Q: What chemical problem does this site on the Marinomonas 3'-5' exoribonuclease pose?

A: It combines an exposed strand edge, hydrophobic side chains and helices bearing glutamates. A binder has to cover the greasy surface while satisfying the backbone groups and charges around it. All structures and outcomes here are computed, with no experimental check.

Q: The target sequence is: MKVIVTDIETKDTLQTAVILSIGAVVVDTDTLTIGETFYCVMDENQPGRTVSESTMVWWEKQKKENPEAWSAAFPRYSMTFLKEGLNIFKEWIEETGIKRPQVFGNGPEFDNMILEHAFKTELGRSAPWDFGSNQSIRTAVLFGRELLGINPKYELSFEGCQHIAISDALHEARTLIEILKAFKGALKTEVAA

The starting nanobody, numbered sequentially along its chain, is: EVQLVESGGGLVQAGDSLRLSCTASGRTSGIWAAAWFRQAPGKEREFVSVIILPSGDTDYADSVRGRFSISADSAKNTVYLQMNSLKPEDTAVYYCAVPRYIIPPDVPRAKWYKHWGQGTQVTVSS

This is the structural model for those sequences.
């Protein structure tokens, strides 16, 4: 089946957070391949959305320690506004042709819930996936570690820049693929035995 | 696959104007930005101009600001670069480039543009 892996960058951890960027990628769980990608950086001026002091302290630290991630989150150019960014994300999801997609956040209680809140408040509609379709990379990682003795989240080399939404989404997708590969390998060995 | 075709290049004299066109065909959904880059012989490809289609925002390299203007006609899937007050230094191959379903944070950087035209030559004689 095809699933969506998404990651966001924000200025808060509440559902009402200012959303700086959305990264997403299609994963085919049958072929274990990465498909279409999405990446949108949005203007930080989002009236009614929240900013936390602790998150901004963290971004100030990134400005010094990871300037590429900071520059991506706070671009010099006017990109697009939150409402338009959400519409573009919805259109991308629809163009994938995936019916009622399973959507993986790193944890859905952050990525997916913040996006769902934004869809409701900005567009007056639900996110383009079912509430029961929210899935967790962290849960997959836990099972890989506890059942298979692998930890690809930390064992795979990171490609790109950490804390850039599309780079993080791709790393999460590669992590998911390695975990699925290992589960499929274990089943194949058991059946042959 | 999206395909990009540039046109409108040619030989002109310093001070002349020229208008380049870039028409997209194929899978054109999800094109939300379009840019012009140029490359002179023996030099690196450099940013010229960009338009962000949802907002209409534009930006320009300092070397062309005030002389070049980028615009779009969404109905025709076409982006234009109007080049006024051309100088010999503007001589280059001009490339149209688009990202698909990417609105990049650093639009001057070529790495964000996955789809490129073949280029059109602009030559400005003194």
């Amino acid at each position: 089946m095809k699933v969506i892996v998404t990651d966001i960058e924000t200025k808060d951890t509440l559902q009402t957070a200012v959303i700086l960027s959305i990264g997403a990628v299609v994963v085919d769980t049958d072929t274990l391949t990465i498909g279409e990608t999405f990446y949108c950086v949005m203007d930080e001026n989002q009236p009614g959305r929240t900013v936390s002091e602790s998150t901004m302290v963290w971004w100030e630290k990134q400005k010094k320690e990871n300037p590429e991630a900071w520059s991506a989150a706070f671009p010099r150019y006017s990109m697009t506004f939150l409402k338009e960014g959400l519409n573009i994300f919805k259109e991308w999801i629809e163009e994938t042709g995936i019916k009622r997609p399973q959507v993986f956040g790193n944890g859905p209680e952050f990525d997916n819930m913040i996006l769902e809140h934004a869809f409701k408040t900005e567009l007056g509609r639900s996110a383009p996936w079912d509430f029961g379709s929210n899935q967790s990379i962290r849960t997959a990682v836990l099972f890989g570690r506890e059942l298979l003795g692998i930890n690809p989240k930390y064992e795979l080399s990171f490609e790109g820049c950490q804390h850039i939404a599309i780079s993080d989404a791709l790393h999460e997708a590669r992590t998911l693929i390695e975990i699925l590969k290992a589960f499929k390998g274990a089943l194949k060995t058991e059946v042959a035995a | 696959e999206v395909q990009l075709v540039e046109s409108g290049g040619g030989l002109v004299q310093a001070g002349d104007s020229l208008r380049l066109s870039c028409t997209a065909s194929g899978r054109t959904s999800g094109i939300w930005a379009a840019a012009w880059f140029r490359q002179a012989p023996g030099k690196e490809r450099e940013f010229v101009s960009v338009i962000i289609l949802p907002s209409g925002d534009t930006d320009y390299a300092d070397s062309v600001r005030g002389r070049f203007s980028i615009s779009a006609d969404s109905a025709k899937n076409t982006v234009y670069l109007q080049m006024n007050s051309l100088k010999p230094e503007d001589t280059a191959v001009y490339y149209c480039a688009v990202p698909r379903y990417i609105i990049p944070p650093d639009v001057p950087r070529a790495k964000w543009y996955k789809h490129w035209g073949q280029g059109t030559q602009v030559t400005v004689s003194s």

The binder's Y101, in CDR3, packs against the target's F38, I88, W92 and E95, hydrogen-bonds to E95 and pairs backbones with Y39. Is Y101->L predicted to be affinity-enhancing, affinity-reducing or neutral?

A: Affinity-reducing, so the starting design remains the running best. No reliable pose emerges. Leucine is hydrophobic, but probably cannot replace the broad ring and its hydroxyl.

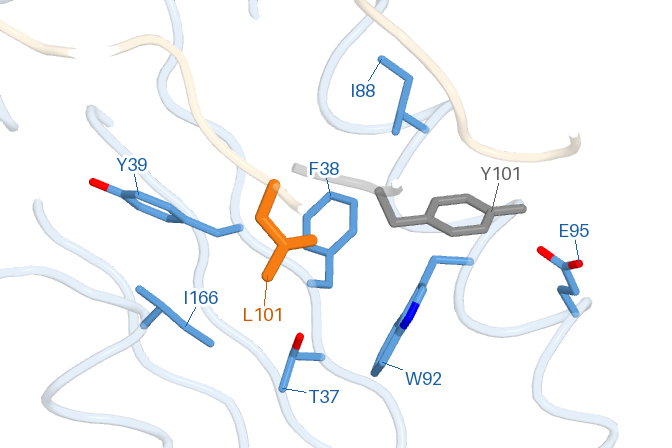
Y101->L overlaid on the earlier pose near target F38, I88, W92 and E95, with the old side chain gray, the new orange and the target blue. The close-ups each come from a single predicted structure, whose polar contacts are dashed; the text follows the consensus of the predictions, so the two can differ.

Q: P54, in the binder's CDR2, only grazes the target's T80 and E84. Is binding worse or better with P54->E?

A: Better, by prediction, and this becomes the running best. E54 packs against both and hydrogen-bonds to T80. Its longer reach apparently outweighs having a like charge near E84.

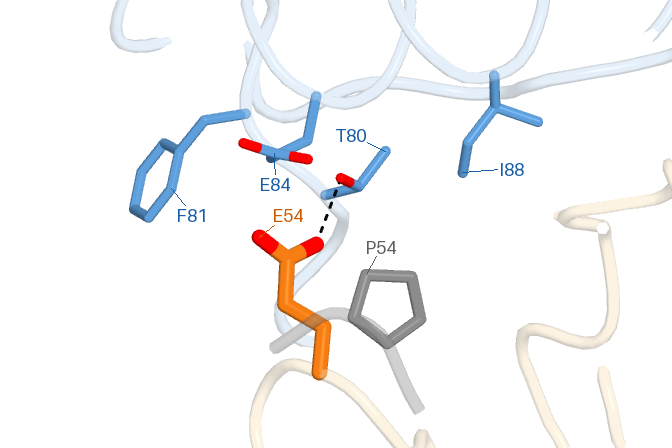
P54->E with target T80, F81, E84 and I88.

Q: The binder's W112 rests against the target's Y39. How would you describe the impact of W112->M?

A: Strongly negative in the prediction, with no dependable pose, so W112 stays. A thin, flexible methionine likely covers Y39 less well than a rigid indole.

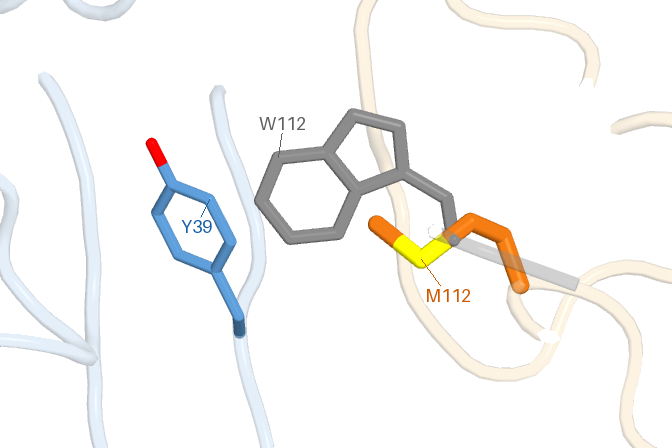
W112->M with target Y39.

Q: The binder's S29 and I102 now just brush the target's E95 and Y39, respectively, while Y101 also reaches E91. Does S29->H + Y101->F + I102->D weaken or strengthen the grip?

A: It is predicted to weaken it greatly and is dropped. The pose is uncertain. Losing the tyrosine hydroxyl or adding a carboxylate near an acidic surface could each hurt, but no single mutation can be blamed.

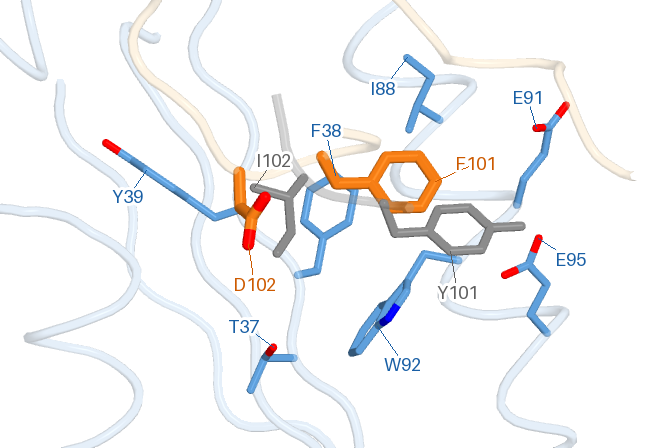
Y101->F and I102->D with target F38, Y39, W92 and E95.

Q: The binder's R100 forms a salt bridge with the target's E95. Should I prioritize R100->V?

A: No, predicted binding falls, and the design cannot be placed with confidence. Valine has neither the charge nor the length for that bridge, which is the likely cost.

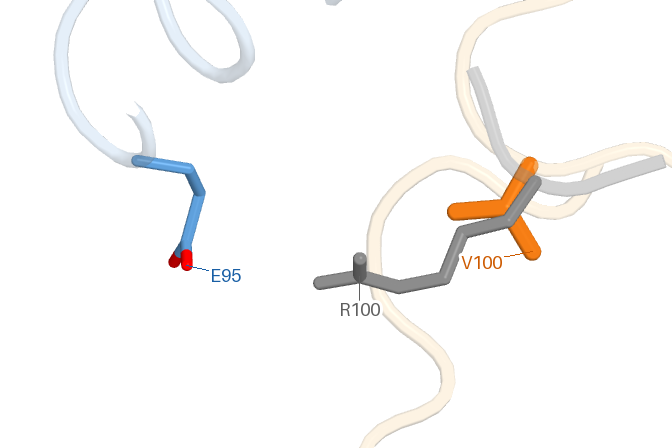
R100->V with target E95.

Q: The binder's I52 makes only glancing contact with the target's S78. How would you classify I52->Q?

A: Strongly affinity-reducing, as modelled, so I52 stays. No trustworthy pose results, and so faint a contact does not explain the loss. Isoleucine may support the binder's own loops.

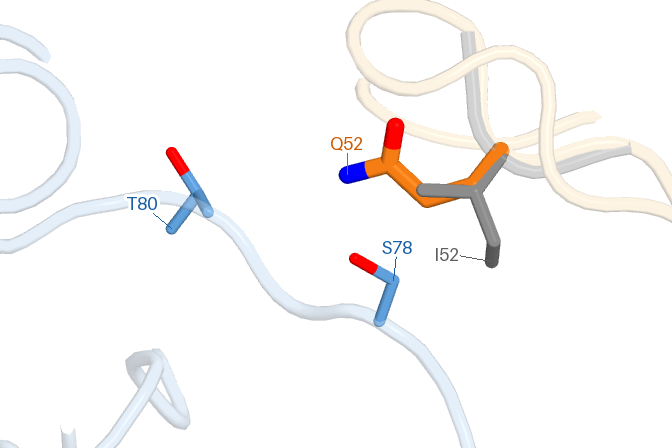
I52->Q overlaid on the earlier pose near target S78 and T80.

Q: The binder's Y101 still lies against the target's F38, I88, E91, W92 and E95. Is binding worse or better with Y101->I?

A: Much worse, by prediction, with no settled pose, and it is discarded. Like leucine, isoleucine lacks the flat ring and hydroxyl, suggesting that hydrophobicity alone is insufficient here.

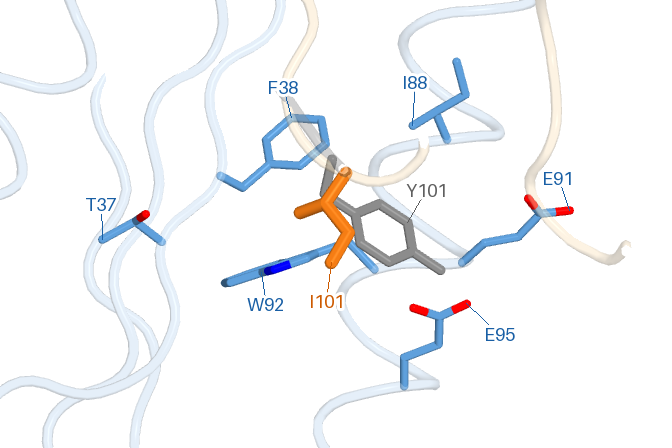
Y101->I with target F38, I88, W92 and E95.

Q: The binder's P105 sits against the target's Y39, V41 and A72. What is the impact of P105->S?

A: Positive, most likely, and the design becomes the running best. S105 hydrogen-bonds to the backbone of the target's S71 and A72 and packs against A72 and P75. The binder's I102 gains contact with F38 and its P104 with Y39, although E54 stops packing on E84. A small hydrogen-bond donor probably suits this helix end and lets CDR3 settle closer.

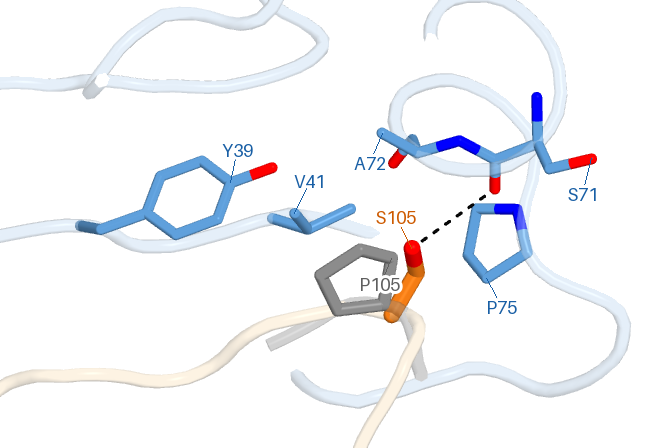
P105->S with target Y39, V41, S71, A72 and P75.

Q: The binder's P104 now leans on the target's Y39. Does P104->G weaken or strengthen the grip?

A: The predicted grip weakens sharply and the pose becomes unreliable, so proline stays. Glycine removes the packing ring and probably loosens the loop.

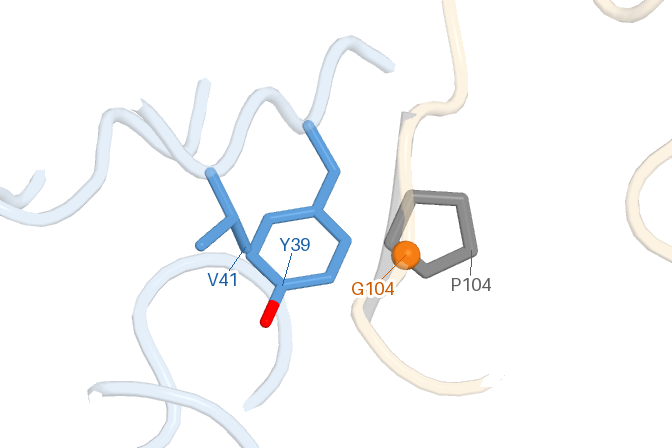
P104->G with target Y39 and V41.

Q: The binder's D106 has no lasting contact with the target. Should I prioritize D106->I?

A: No, predicted binding falls steeply, with no credible pose. The contacts offer no explanation, though aspartate may help shape the CDR3 turn.

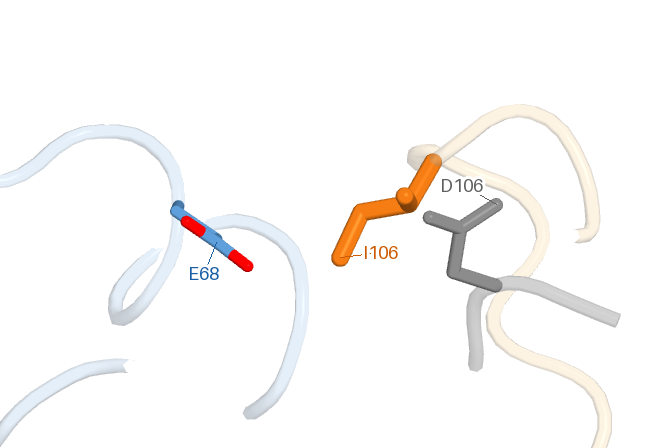
D106->I overlaid on the earlier pose near target E68.

Q: The binder's S29 now hydrogen-bonds to the target's E95. Its I103 pairs backbones with Y39 and V41 and packs against C40 and I88. How would you classify S29->T + I103->L?

A: Strongly affinity-reducing in the prediction, so neither mutation is kept. No firm pose is found. Leucine may suit the strand pairing less than beta-branched isoleucine, but its effect cannot be separated from threonine's.

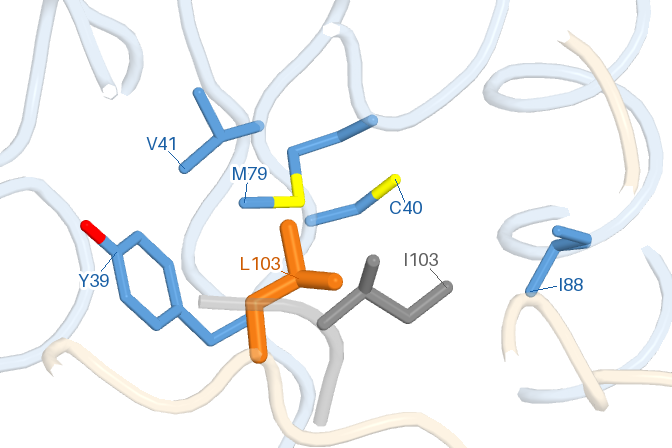
I103->L with target Y39, C40, V41, M79 and I88.

Q: The binder's Y101 keeps its contacts around the target's F38 and W92, and its hydrogen bond to E95. Is binding worse or better with Y101->H?

A: Far worse, as computed, and without a convincing pose, so tyrosine stays. Histidine is aromatic but smaller and more polar. It probably cannot both cover the hydrophobic patch and reach the glutamate.

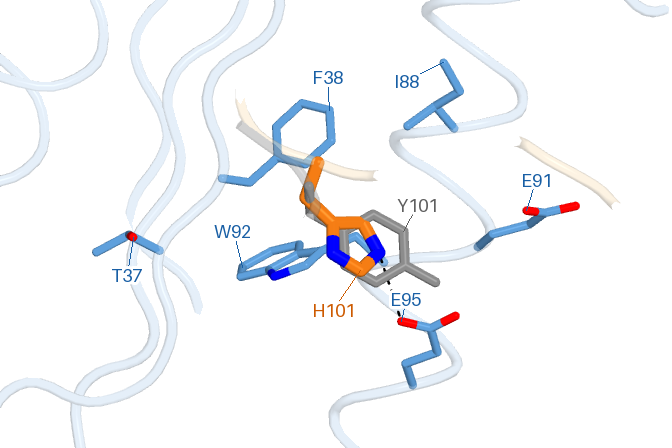
Y101->H with target F38, I88, W92 and E95.

Q: The binder's S29 bonds to the target's E95, its W32 now lies against M79, and its P108 has no regular contact. What is the impact of S29->K + W32->H + P108->R?

A: Positive in the prediction, and all three enter the running best. K29 packs against the target's E91 and H32 against I88, while R108 makes no lasting contact. Extra positive charge plausibly suits this acidic surface, but no mutation earns the credit alone.

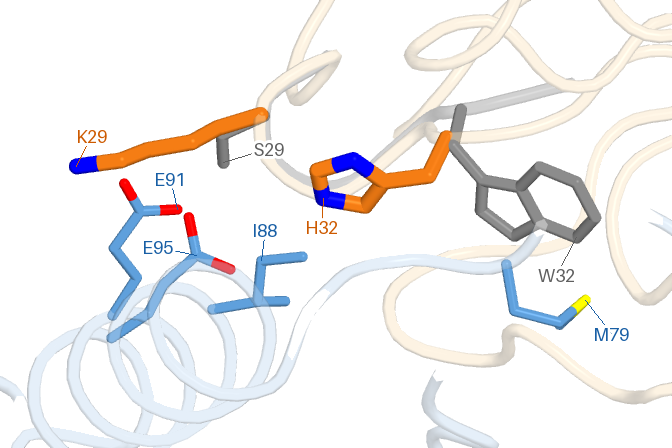
S29->K and W32->H with target M79, I88, E91 and E95.

Q: In this running best, the binder's P104 still packs against the target's Y39. Does P104->G weaken or strengthen the grip here?

A: It is predicted to weaken it, and is again dropped. This time a pose holds, but G104 merely skims the target's Y39, V41 and M79. Both results suggest that proline supplies useful packing and stiffness.

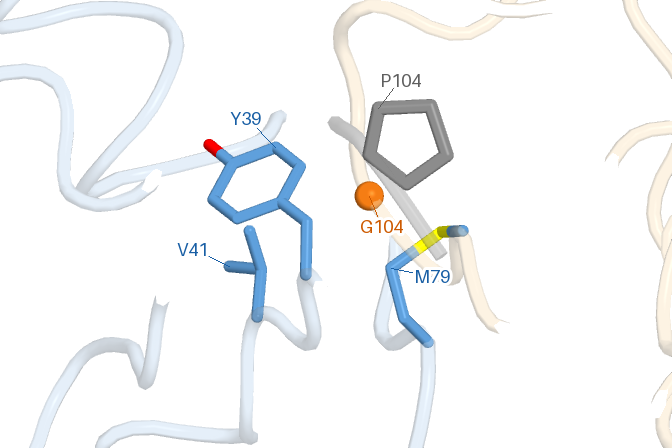
P104->G with target Y39, V41 and M79.

Q: The binder's R100 retains its salt bridge to the target's E95. Should I prioritize R100->N?

A: No, predicted binding falls a long way. N100 has no stable contact, and the binder's W112 loses its packing against the target's I166. Neither valine nor asparagine substitutes, so a long, positive side chain seems to matter.

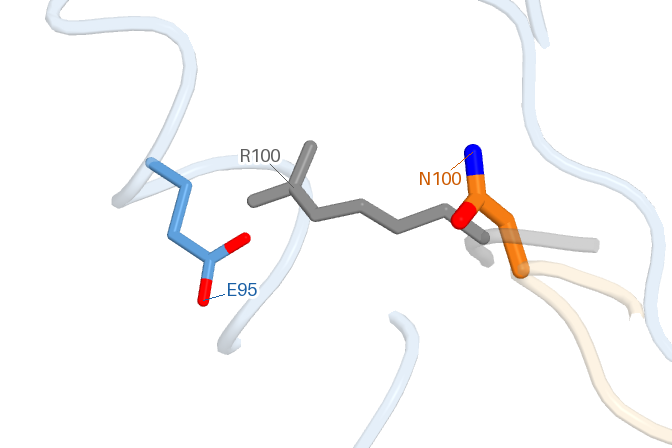
R100->N with target E95.

Q: The binder's E54 sits near the like charge of the target's E84, and its A110 has no consistent contact. How would you classify E54->K + A110->E?

A: Affinity-enhancing, as modelled, giving a new running best. K54 packs against E84 and forms a salt bridge with it. E110 stays out of steady contact, but the binder's K111 gains a bridge to the target's E68. Turning repulsion into attraction is a plausible cause, though the two mutations are not tested separately.

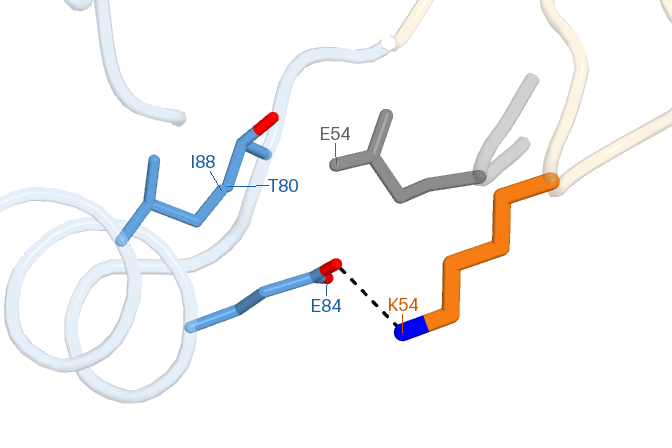
E54->K with target T80, E84 and I88.

Q: The binder's V107 no longer touches the target consistently. Is binding worse or better with V107->Y?

A: Better, by prediction, and it is carried forward. Y107 makes no steady contact either, while the binder's K29 gains a salt bridge to the target's E95. Any effect is presumably indirect, and the contacts do not show how it arises.

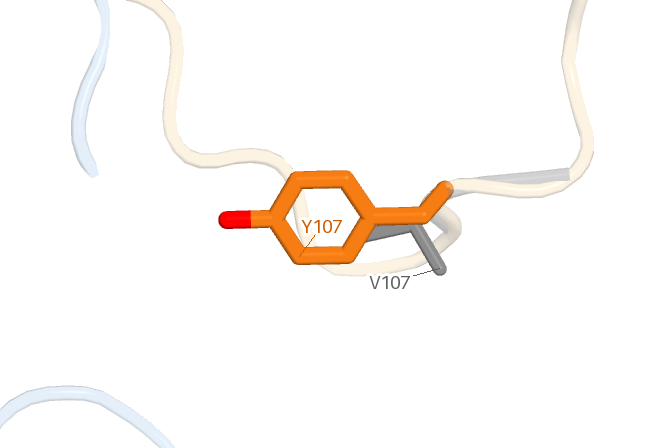
V107->Y, with no target residue close enough to draw.

Q: Which design is best overall?

A: That one, which is predicted to bind far better than the start and has a confidently modelled interface. It carries S29->K + W32->H + P54->K + P105->S + V107->Y + P108->R + A110->E.

Its sequence is: EVQLVESGGGLVQAGDSLRLSCTASGRTKGIHAAAWFRQAPGKEREFVSVIILKSGDTDYADSVRGRFSISADSAKNTVYLQMNSLKPEDTAVYYCAVPRYIIPSDYRREKWYKHWGQGTQVTVSS

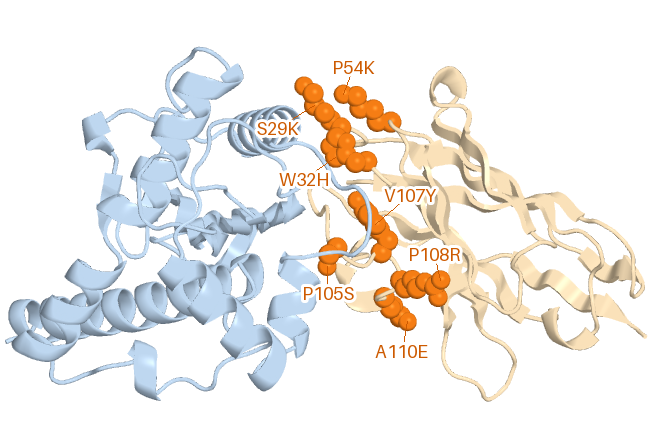
The final complex, with the target pale blue, the binder pale orange and side chains differing from the start as orange spheres.

Q: What does this target want from a binder?

A: The predictions favor a CDR3 that pairs with the target's strand, through the backbones of Y101 and I103 at Y39 and V41. Binder position 101 wants tyrosine, whose ring covers F38, I88 and W92 while its hydroxyl can reach a glutamate. The binder's P104 and W112 supply rigid rings against Y39, and a small polar S105 meets the backbone of S71 and A72.

Around that core, they favor long, positive side chains facing the target's glutamates: R100 and K29 at E95, K54 at E84, and R109 and K111 at E68. Of these, only R100 is tested by single mutations.

They disfavor smaller or aliphatic replacements for the binder's Y101, short neutral residues at 100, glycine at 104 and methionine at 112. They also favor keeping I52 and D106, which touch the target little yet are costly to replace in these designs.